Mutating a helical minibinder against a DUF86 domain-containing protein

The target was a DUF86 domain-containing protein from unclassified Caldilineaceae, and the binder was a 63-residue miniprotein with three helices.

Target sequence: MSTNDDNVRLVAMGVYATKAIKILGTTGQDELEQNEMMQFALIKLVEIVGEAANCVSEQTRRRYGAIPWTDVIGMRHRLVHDYEAIDLGMVRATVVDDLPALIENLRAIVGEGVADLAFPRTGP

Starting binder: MTKKEIEEKIDEIASSFAERIKENPGNAEEIFEEFMDEISEDFEGEDVGELAFEKLLEYLFDL

Folding the sequences together gives this model.
Amino acid sequence: MSTNDDNVRLVAMGVYATKAIKILGTTGQDELEQNEMMQFALIKLVEIVGEAANCVSEQTRRRYGAIPWTDVIGMRHRLVHDYEAIDLGMVRATVVDDLPALIENLRAIVGEGVADLAFPRTGP
Amino acid sequence: MTKKEIEEKIDEIASSFAERIKENPGNAEEIFEEFMDEISEDFEGEDVGELAFEKLLEYLFDL
């Protein structure tokens, strides 16, 4: 269980969550349903965030318990209906509701010692 | 290869594949997999998957 590996995973979670928020922007549900490129990108980004979270060590997860690890890890599974169809409403809700809170928690953790891996194209 | 040379080559590949996705958005997943396969082959032994994906997104969206 390497703390250095955990920091990389934490940074990746924040980077890809930020990209998902920026890509979605102000796009509404109807517009998202008509934009297959955006649908693909957002789903992939949510999967990457969840996968990175799943790889964070149990020790680090306990240390940063303000992050809802089970919910974050499980995000990608909630994007799929019982018939394995993608739930675009859930995709949009995840990006709008869940990712901003995750980023705030991650910013507090990652701001020390890993700034050069932080969100290079994010605004102020 | 230097980091700059690697980044420039990835940028060229990402630009090309992003154009393909924009032209065929229903095939985005397939085209993305081809992109990542080409990156893996062209830069064997280099850890550039994240950089490549970031470049692709920059061309697909105004990031």
């Amino acid at each position: 269980m390497s703390t250095n590996d955990d920091n990389v995973r934490l940074v990746a979670m924040g980077v890809y969550a930020t990209k998902a928020i920026k890509i979605l922007g102000t796009t509404g549900q109807d517009e998202l349903e008509q934009n297959e490129m955006m649908q693909f990108a957002l789903i992939k980004l949510v999967e990457i965030v969840g996968e990175a979270a799943n790889c964070v060590s149990e020790q680090t997860r306990r240390r940063y318990g303000a992050i809802p690890w089970t919910d974050v890890i499980g995000m990608r599974h909630r994007l799929v209906h019982d018939y394995e169809a993608i739930d675009l409403g859930m995709v949009r809700a995840t990006v709008v509701d869940d990712l901003p809170a995750l980023i705030e928690n991650l910013r507090a953790i990652v701001g020390e010692g890993v700034a050069d891996l932080a969100f290079p194209r994010t605004g102020p | 290869m230097t980091k700059k040379e690697i980044e420039e080559k990835i940028d060229e590949i990402a630009s090309s594949f992003a154009e393909r996705i924009k032209e065929n958005p229903g095939n985005a997943e397939e085209i993305f997999e081809e992109f990542m396969d080409e990156i893996s082959e062209d830069f064997e032994g280099e850890d550039v998957g994240e950089l490549a994906f970031e470049k692709l997104l920059e061309y697909l969206f105004d990031l």

The site lay on the target's helices. It combined nonpolar side chains (Ile23, Met37, Met38, Phe40, Ala41, Leu45 and Ile48) with polar or charged ones (Arg9, Tyr16, Lys19, Lys22, Glu36 and Lys44). All structures and outcomes here were predicted by a model, and none was measured. Each step mutated the template, meaning the best binder so far, and was compared with it.

Step 1. Binder Asp11 was changed to Ser and Phe32 to His. Asp11, in helix 1, had no lasting contact with the target, while Phe32, in helix 2, lay against target Phe40 and Lys44. The pair was predicted to improve binding greatly and became the template. His32 kept both partners, Ser11 stayed clear of the target, and binder Glu29 loosened its contact with target Phe40. A smaller, more polar ring may suit a spot beside a lysine, but the contacts did not explain the gain or show which mutation supplied it.

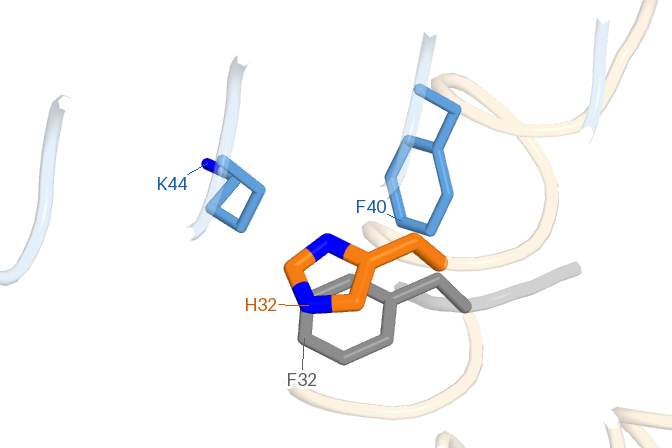
Phe32 to His beside target Phe40 and Lys44, with the old side chain gray, the new one orange and target residues blue. Throughout, dashed lines are the polar contacts of just the one model drawn; the text goes by what most predictions agree on, which may be fewer bonds.

Step 2. The mutations were Phe43 to Leu, in a loop, and Glu58 to Tyr, in helix 3. Neither original residue touched the target consistently. Predicted binding was essentially unchanged, and the template stayed. The replacements also formed no lasting contacts, which probably accounted for the indifference, although binder Leu63 came against target Lys22.

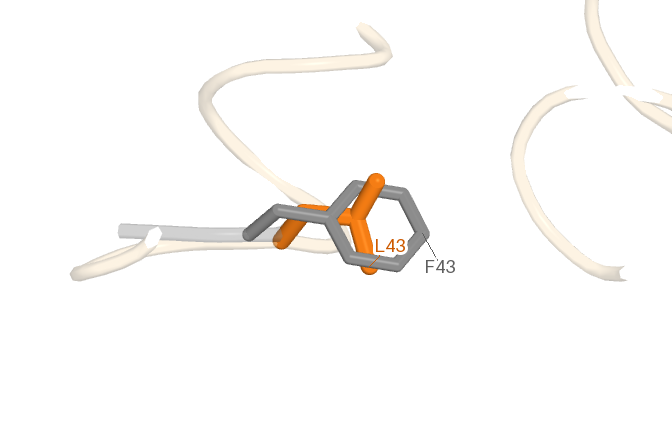
Phe43 to Leu, with no target residue near enough to be drawn.

Step 3. Pro25 went to Ser and Glu54 to Tyr. The loop proline had only grazed target Glu36 and Met37. Glu54, in helix 3, had rested against target Tyr16 and Lys19 and hydrogen-bonded to the former. By the model, this variant was much less likely to bind. Ser25 hydrogen-bonded to target Glu36, while Tyr54 kept both neighbors but moved its hydrogen bond to Lys19. The new bonds may not have repaid the loss of a rigid loop residue or of a negative charge near a lysine.

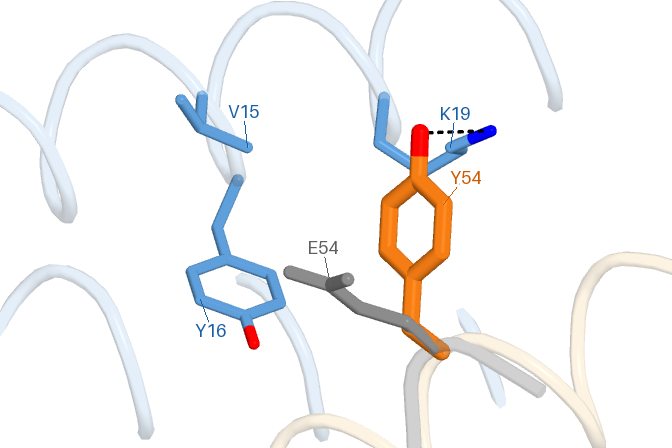
Glu54 to Tyr with target Val15, Tyr16 and Lys19.

Step 4. Two aromatics in helix 3 were replaced, Phe53 to Met and Phe61 to Leu. Phe53 had sat against target Phe40, Lys44, Leu45 and Ile48, and Phe61 against target Ile23, Met37, Met38 and Ala41. A large drop in predicted binding followed, and the variant was dropped. The model could not place it reliably. Both replacements were hydrophobic, so these patches probably needed the breadth and shape of a ring as well.

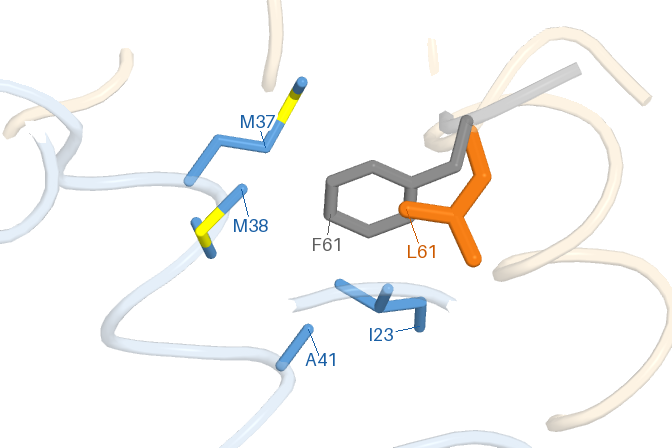
Phe61 to Leu, overlaid on the template's pose, with target Ile23, Met37, Met38 and Ala41.

Step 5. Ile21 was mutated to Phe and Glu50 to Phe. Ile21, in helix 1, had leaned on target Met37, and Glu50, in helix 3, had brushed target Tyr16. These mutations were predicted to impair binding severely. Phe21 met target Phe40 instead of Met37, Phe50 reached target Ile48, and binder His32 lost target Lys44. The rings may have disturbed the existing fit, and an acid near target Arg9 was also gone.

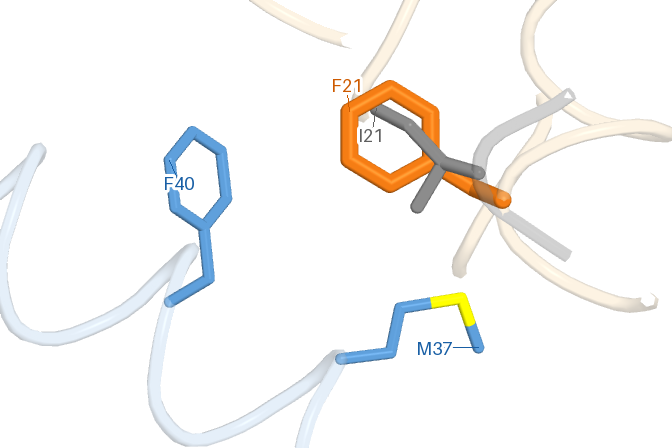
Ile21 to Phe beside target Met37 and Phe40.

Step 6. Phe53 to Met was paired with Glu54 to Gln. The ring had spanned target Phe40, Lys44, Leu45 and Ile48, and the acid had engaged target Tyr16 and Lys19. The model found the variant far less likely to bind, so the template held. Met53 no longer reached Leu45 or Ile48, and Gln54 kept only Lys19. A new backbone hydrogen bond between binder Glu50 and target Tyr16 apparently could not offset the thinner packing and lost charge.

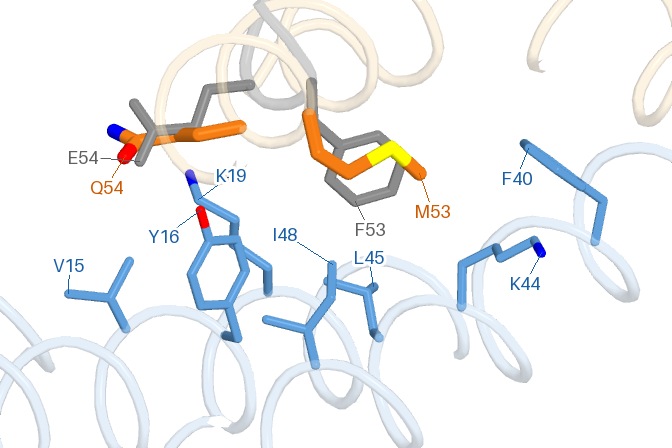
Phe53 to Met and Glu54 to Gln among target Val15, Tyr16, Lys19, Phe40, Lys44, Leu45 and Ile48.

Step 7. The binder's Lys22 was changed to Ala and Phe61 to Tyr. The lysine, in helix 1, had only skimmed target Met37, whereas Phe61 had nestled among target Ile23, Met37, Met38 and Ala41. Predicted binding fell steeply, and no dependable bound structure emerged. A hydroxyl could be costly to bury in that nonpolar patch, though the alanine may also have contributed.

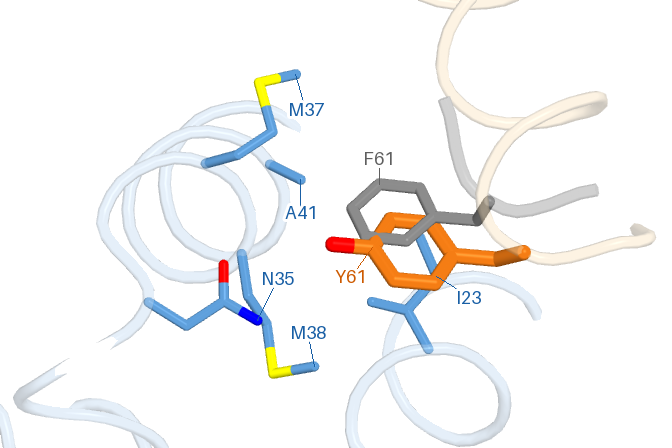
Phe61 to Tyr with target Ile23, Asn35, Met37, Met38 and Ala41.

Step 8. Ala28 went to Met and Glu50 to Tyr. Ala28, in helix 2, had sat against target Phe40, and Glu50 had lightly touched target Tyr16. This variant was much less likely to bind, by the model. Met28 spread over target Glu36, Met37 and Phe40, while Tyr50 lay against target Tyr16 and Ile48, with a backbone hydrogen bond to Tyr16. However, the binder moved, breaking the backbone hydrogen bond from its Gly26 to target Glu36 and parting its His32 from target Lys44. The extra bulk probably forced a poorer seating.

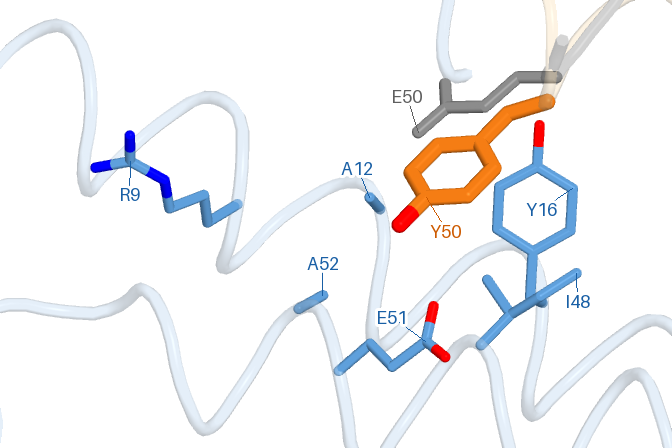
Glu50 to Tyr with target Arg9, Ala12, Tyr16, Ile48, Glu51 and Ala52.

Step 9. Phe53 to Tyr was combined with Phe61 to Leu. The first ring had covered the target patch around Leu45 and Ile48, and the second the patch around Met38 and Ala41. The pair was predicted to impair binding heavily and was set aside. As in step 4, which shared Leu61, the binder's placement was uncertain. Keeping a ring at 53 was no rescue, perhaps because the leucine was too small or the hydroxyl unwelcome.

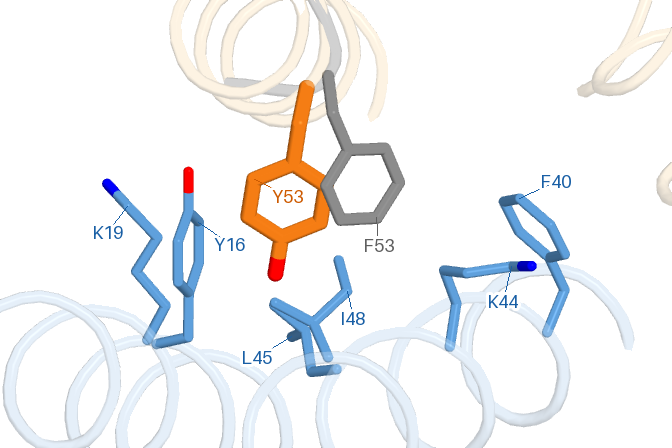
Phe53 to Tyr, overlaid on the template's pose, with target Tyr16, Lys19, Phe40, Lys44, Leu45 and Ile48.

Step 10. The mutations were Ile21 to Leu and Glu50 to Pro, at residues that had contacted target Met37 and, faintly, Tyr16. The model judged binding far less likely. Leu21 still met Met37, and the backbone of Pro50 hydrogen-bonded to Tyr16, so the contacts offered little explanation. Proline may have strained helix 3, and, like Phe and Tyr before it, it removed the negative charge near target Arg9.

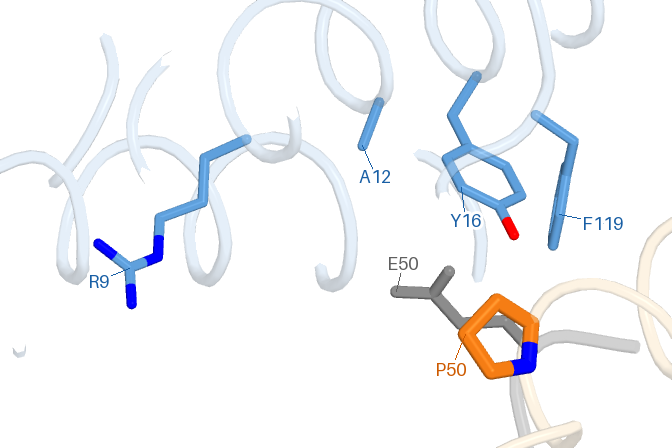
Glu50 to Pro with target Arg9, Ala12, Tyr16 and Phe119.

Step 11. Glu58 to Tyr was tried with Leu63 to Val. Glu58 had no regular target partner, and Leu63, the binder's last residue, had rested on target Ile23. The variant was more likely to bind, by the model, and became the template. Val63 kept Ile23 and gained a backbone hydrogen bond to target Lys19, while Tyr58 made no lasting contact. Binder Glu54 slipped off target Lys19, and binder Leu57 off target Ile23. A shorter side chain may have let the terminus settle closer, though valine was never tested without Tyr58.

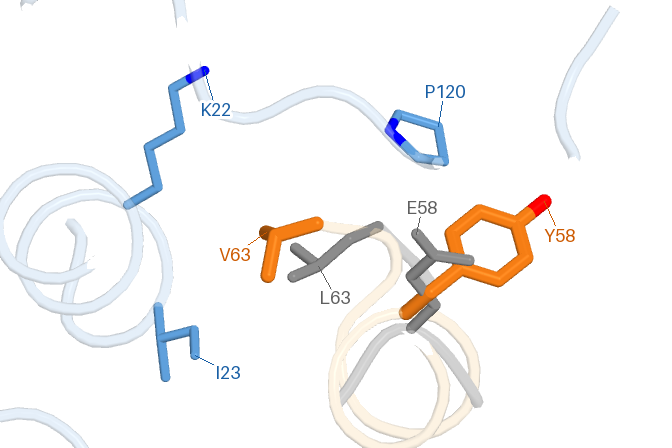
Leu63 to Val and Glu58 to Tyr with target Lys22, Ile23 and Pro120.

Step 12. Ser11 was returned to Asp, and Glu29 went to Leu. Ser11 had been away from the interface, and Glu29, in helix 2, had grazed target Phe40. Binding was predicted to be greatly impaired. Asp11 made no lasting contact, while Leu29 lay across target Glu36, Met37 and Phe40. The binder shifted, losing its Gly26 hydrogen bond to target Glu36, its Ala28 contact with target Phe40, and the salt bridge that the template's Glu50 made with target Arg9. The leucine may have drawn helix 2 out of position.

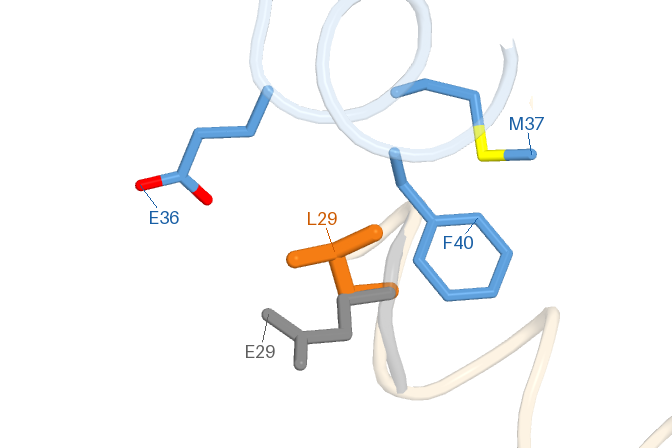
Glu29 to Leu with target Glu36, Met37 and Phe40, the earlier binder overlaid on the new pose.

Step 13. Ile21 was changed to Val and Leu57 to Asp. Ile21 had contacted target Met37, and Leu57, in helix 3, target Leu45. Predicted binding suffered badly, and the model settled on no trustworthy arrangement. A charge facing a leucine was a plausible cause, although shortening residue 21 could have added to it.

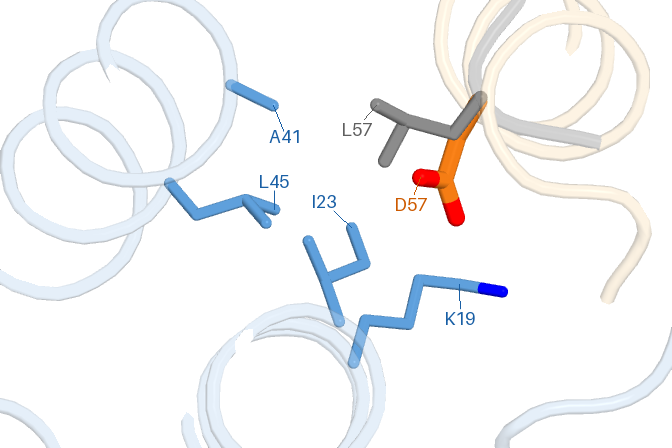
Leu57 to Asp, overlaid on the template's pose, with target Lys19, Ile23, Ala41 and Leu45.

Step 14. His32 was returned to Phe, alongside Leu51 to Arg. His32 had lain against target Phe40, and Leu51, in helix 3, had no consistent target contact. The model rated the variant less likely to bind, and the template remained. Phe32 kept Phe40, which gained binder Glu29 as a neighbor but lost binder Phe53. Arg51 formed no lasting contact. This agreed with step 1 in suggesting a preference for histidine, but the arginine could instead have unsettled the binder's fold.

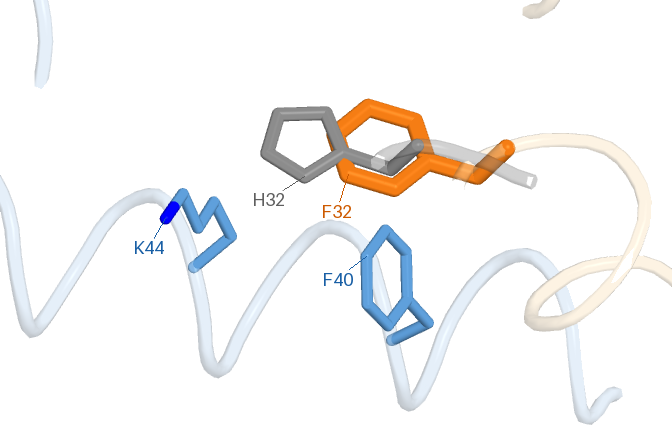
His32 to Phe beside target Phe40 and Lys44.

Step 15. In helix 3, Tyr58 went to Met and Leu60 to Ala. Tyr58 had no stable partner on the target, while Leu60 had rested on target Met37. Together they were predicted to impair binding sharply. Ala60 still touched Met37, and Met58 stayed out of contact. Binder Glu50, Phe53 and Val63 lost their links to target Arg9, Phe40 and Lys19, respectively. Reduced bulk at 60 may have loosened the whole helix's fit.

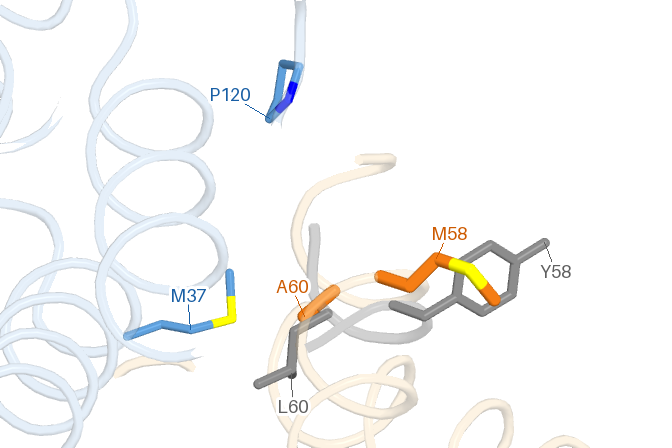
Leu60 to Ala and Tyr58 to Met with target Met37 and Pro120.

Step 16. Glu29 to Leu was paired with Lys55 to Ser. Glu29 had brushed target Phe40, and Lys55, in helix 3, had no persistent target contact. By the model, binding became less likely, and the variant was not kept. Leu29 met target Met37 and Phe40, and Ser55 had no lasting partner. The binder moved and shed the same Gly26, Ala28 and Glu50 interactions as in step 12, pointing to the shared leucine as the likely cause.

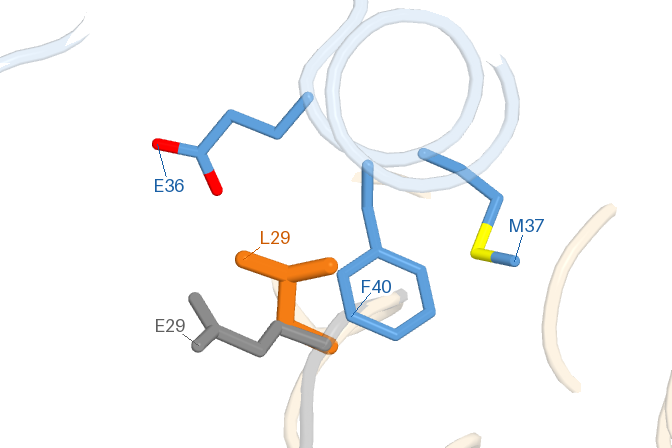
Glu29 to Leu near target Glu36, Met37 and Phe40, with the template superimposed on the variant's pose.

Step 17. Ser11 was mutated to Gln and Ala28 to Leu. Ser11 had stayed clear of the target, and Ala28 had sat against target Phe40. The model predicted a large impairment of binding. Gln11 remained out of contact, and Leu28 reached target Met37 as well as Phe40. Binder Gly26, Glu50 and Phe53 lost their links to target Glu36, Arg9 and Phe40, respectively. As with methionine in step 8, position 28 seemed short of room.

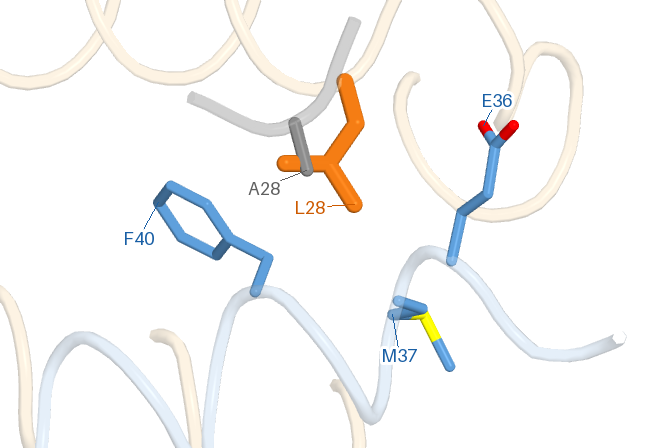
Ala28 to Leu with target Glu36, Met37 and Phe40.

The best design was the template from step 11, carrying Asp11 to Ser, Phe32 to His, Glu58 to Tyr and Leu63 to Val. By the model, it was far more likely to bind than the starting binder, and its interface was predicted with confidence.

Final binder: MTKKEIEEKISEIASSFAERIKENPGNAEEIHEEFMDEISEDFEGEDVGELAFEKLLYYLFDV

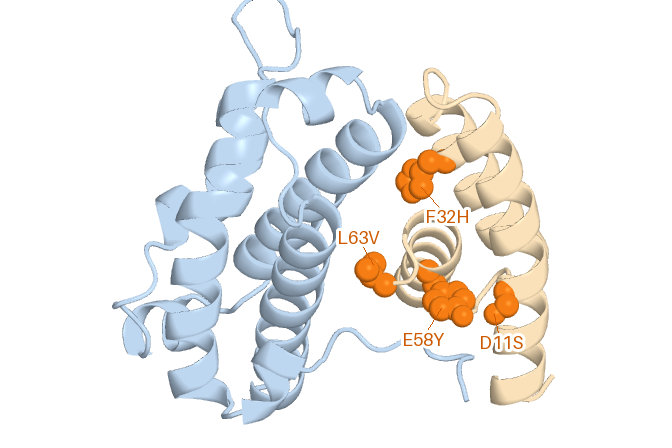
The whole final complex, with the target pale blue, the binder pale orange and the side chains that differ from the start as orange spheres.

Because every step changed two residues, preferences at single positions remained inferences. The predictions favored a hydrophobic face on helix 3: Phe53 against target Phe40, Lys44, Leu45 and Ile48, and Phe61 against target Ile23, Met37, Met38 and Ala41. Leu57 supported these at target Leu45, as did Leu60 and helix 1's Ile21 at target Met37.

Around that core, they favored acids at binder positions 50 and 54, for a salt bridge to target Arg9 and a hydrogen bond to target Tyr16. A compact Val63 suited target Ile23, with its backbone bonded to target Lys19. Beside target Phe40, they favored a small Ala28 and, tentatively, His32, with the backbone of Gly26 bonded to target Glu36.

The changes to avoid, by the model, were replacing either core phenylalanine, shrinking or charging the supporting leucines, removing the acids at 50 and 54, and placing large hydrophobic side chains at 28 or 29. Those last residues gained contacts of their own, but each time the Gly26 hydrogen bond was lost and predicted binding fell.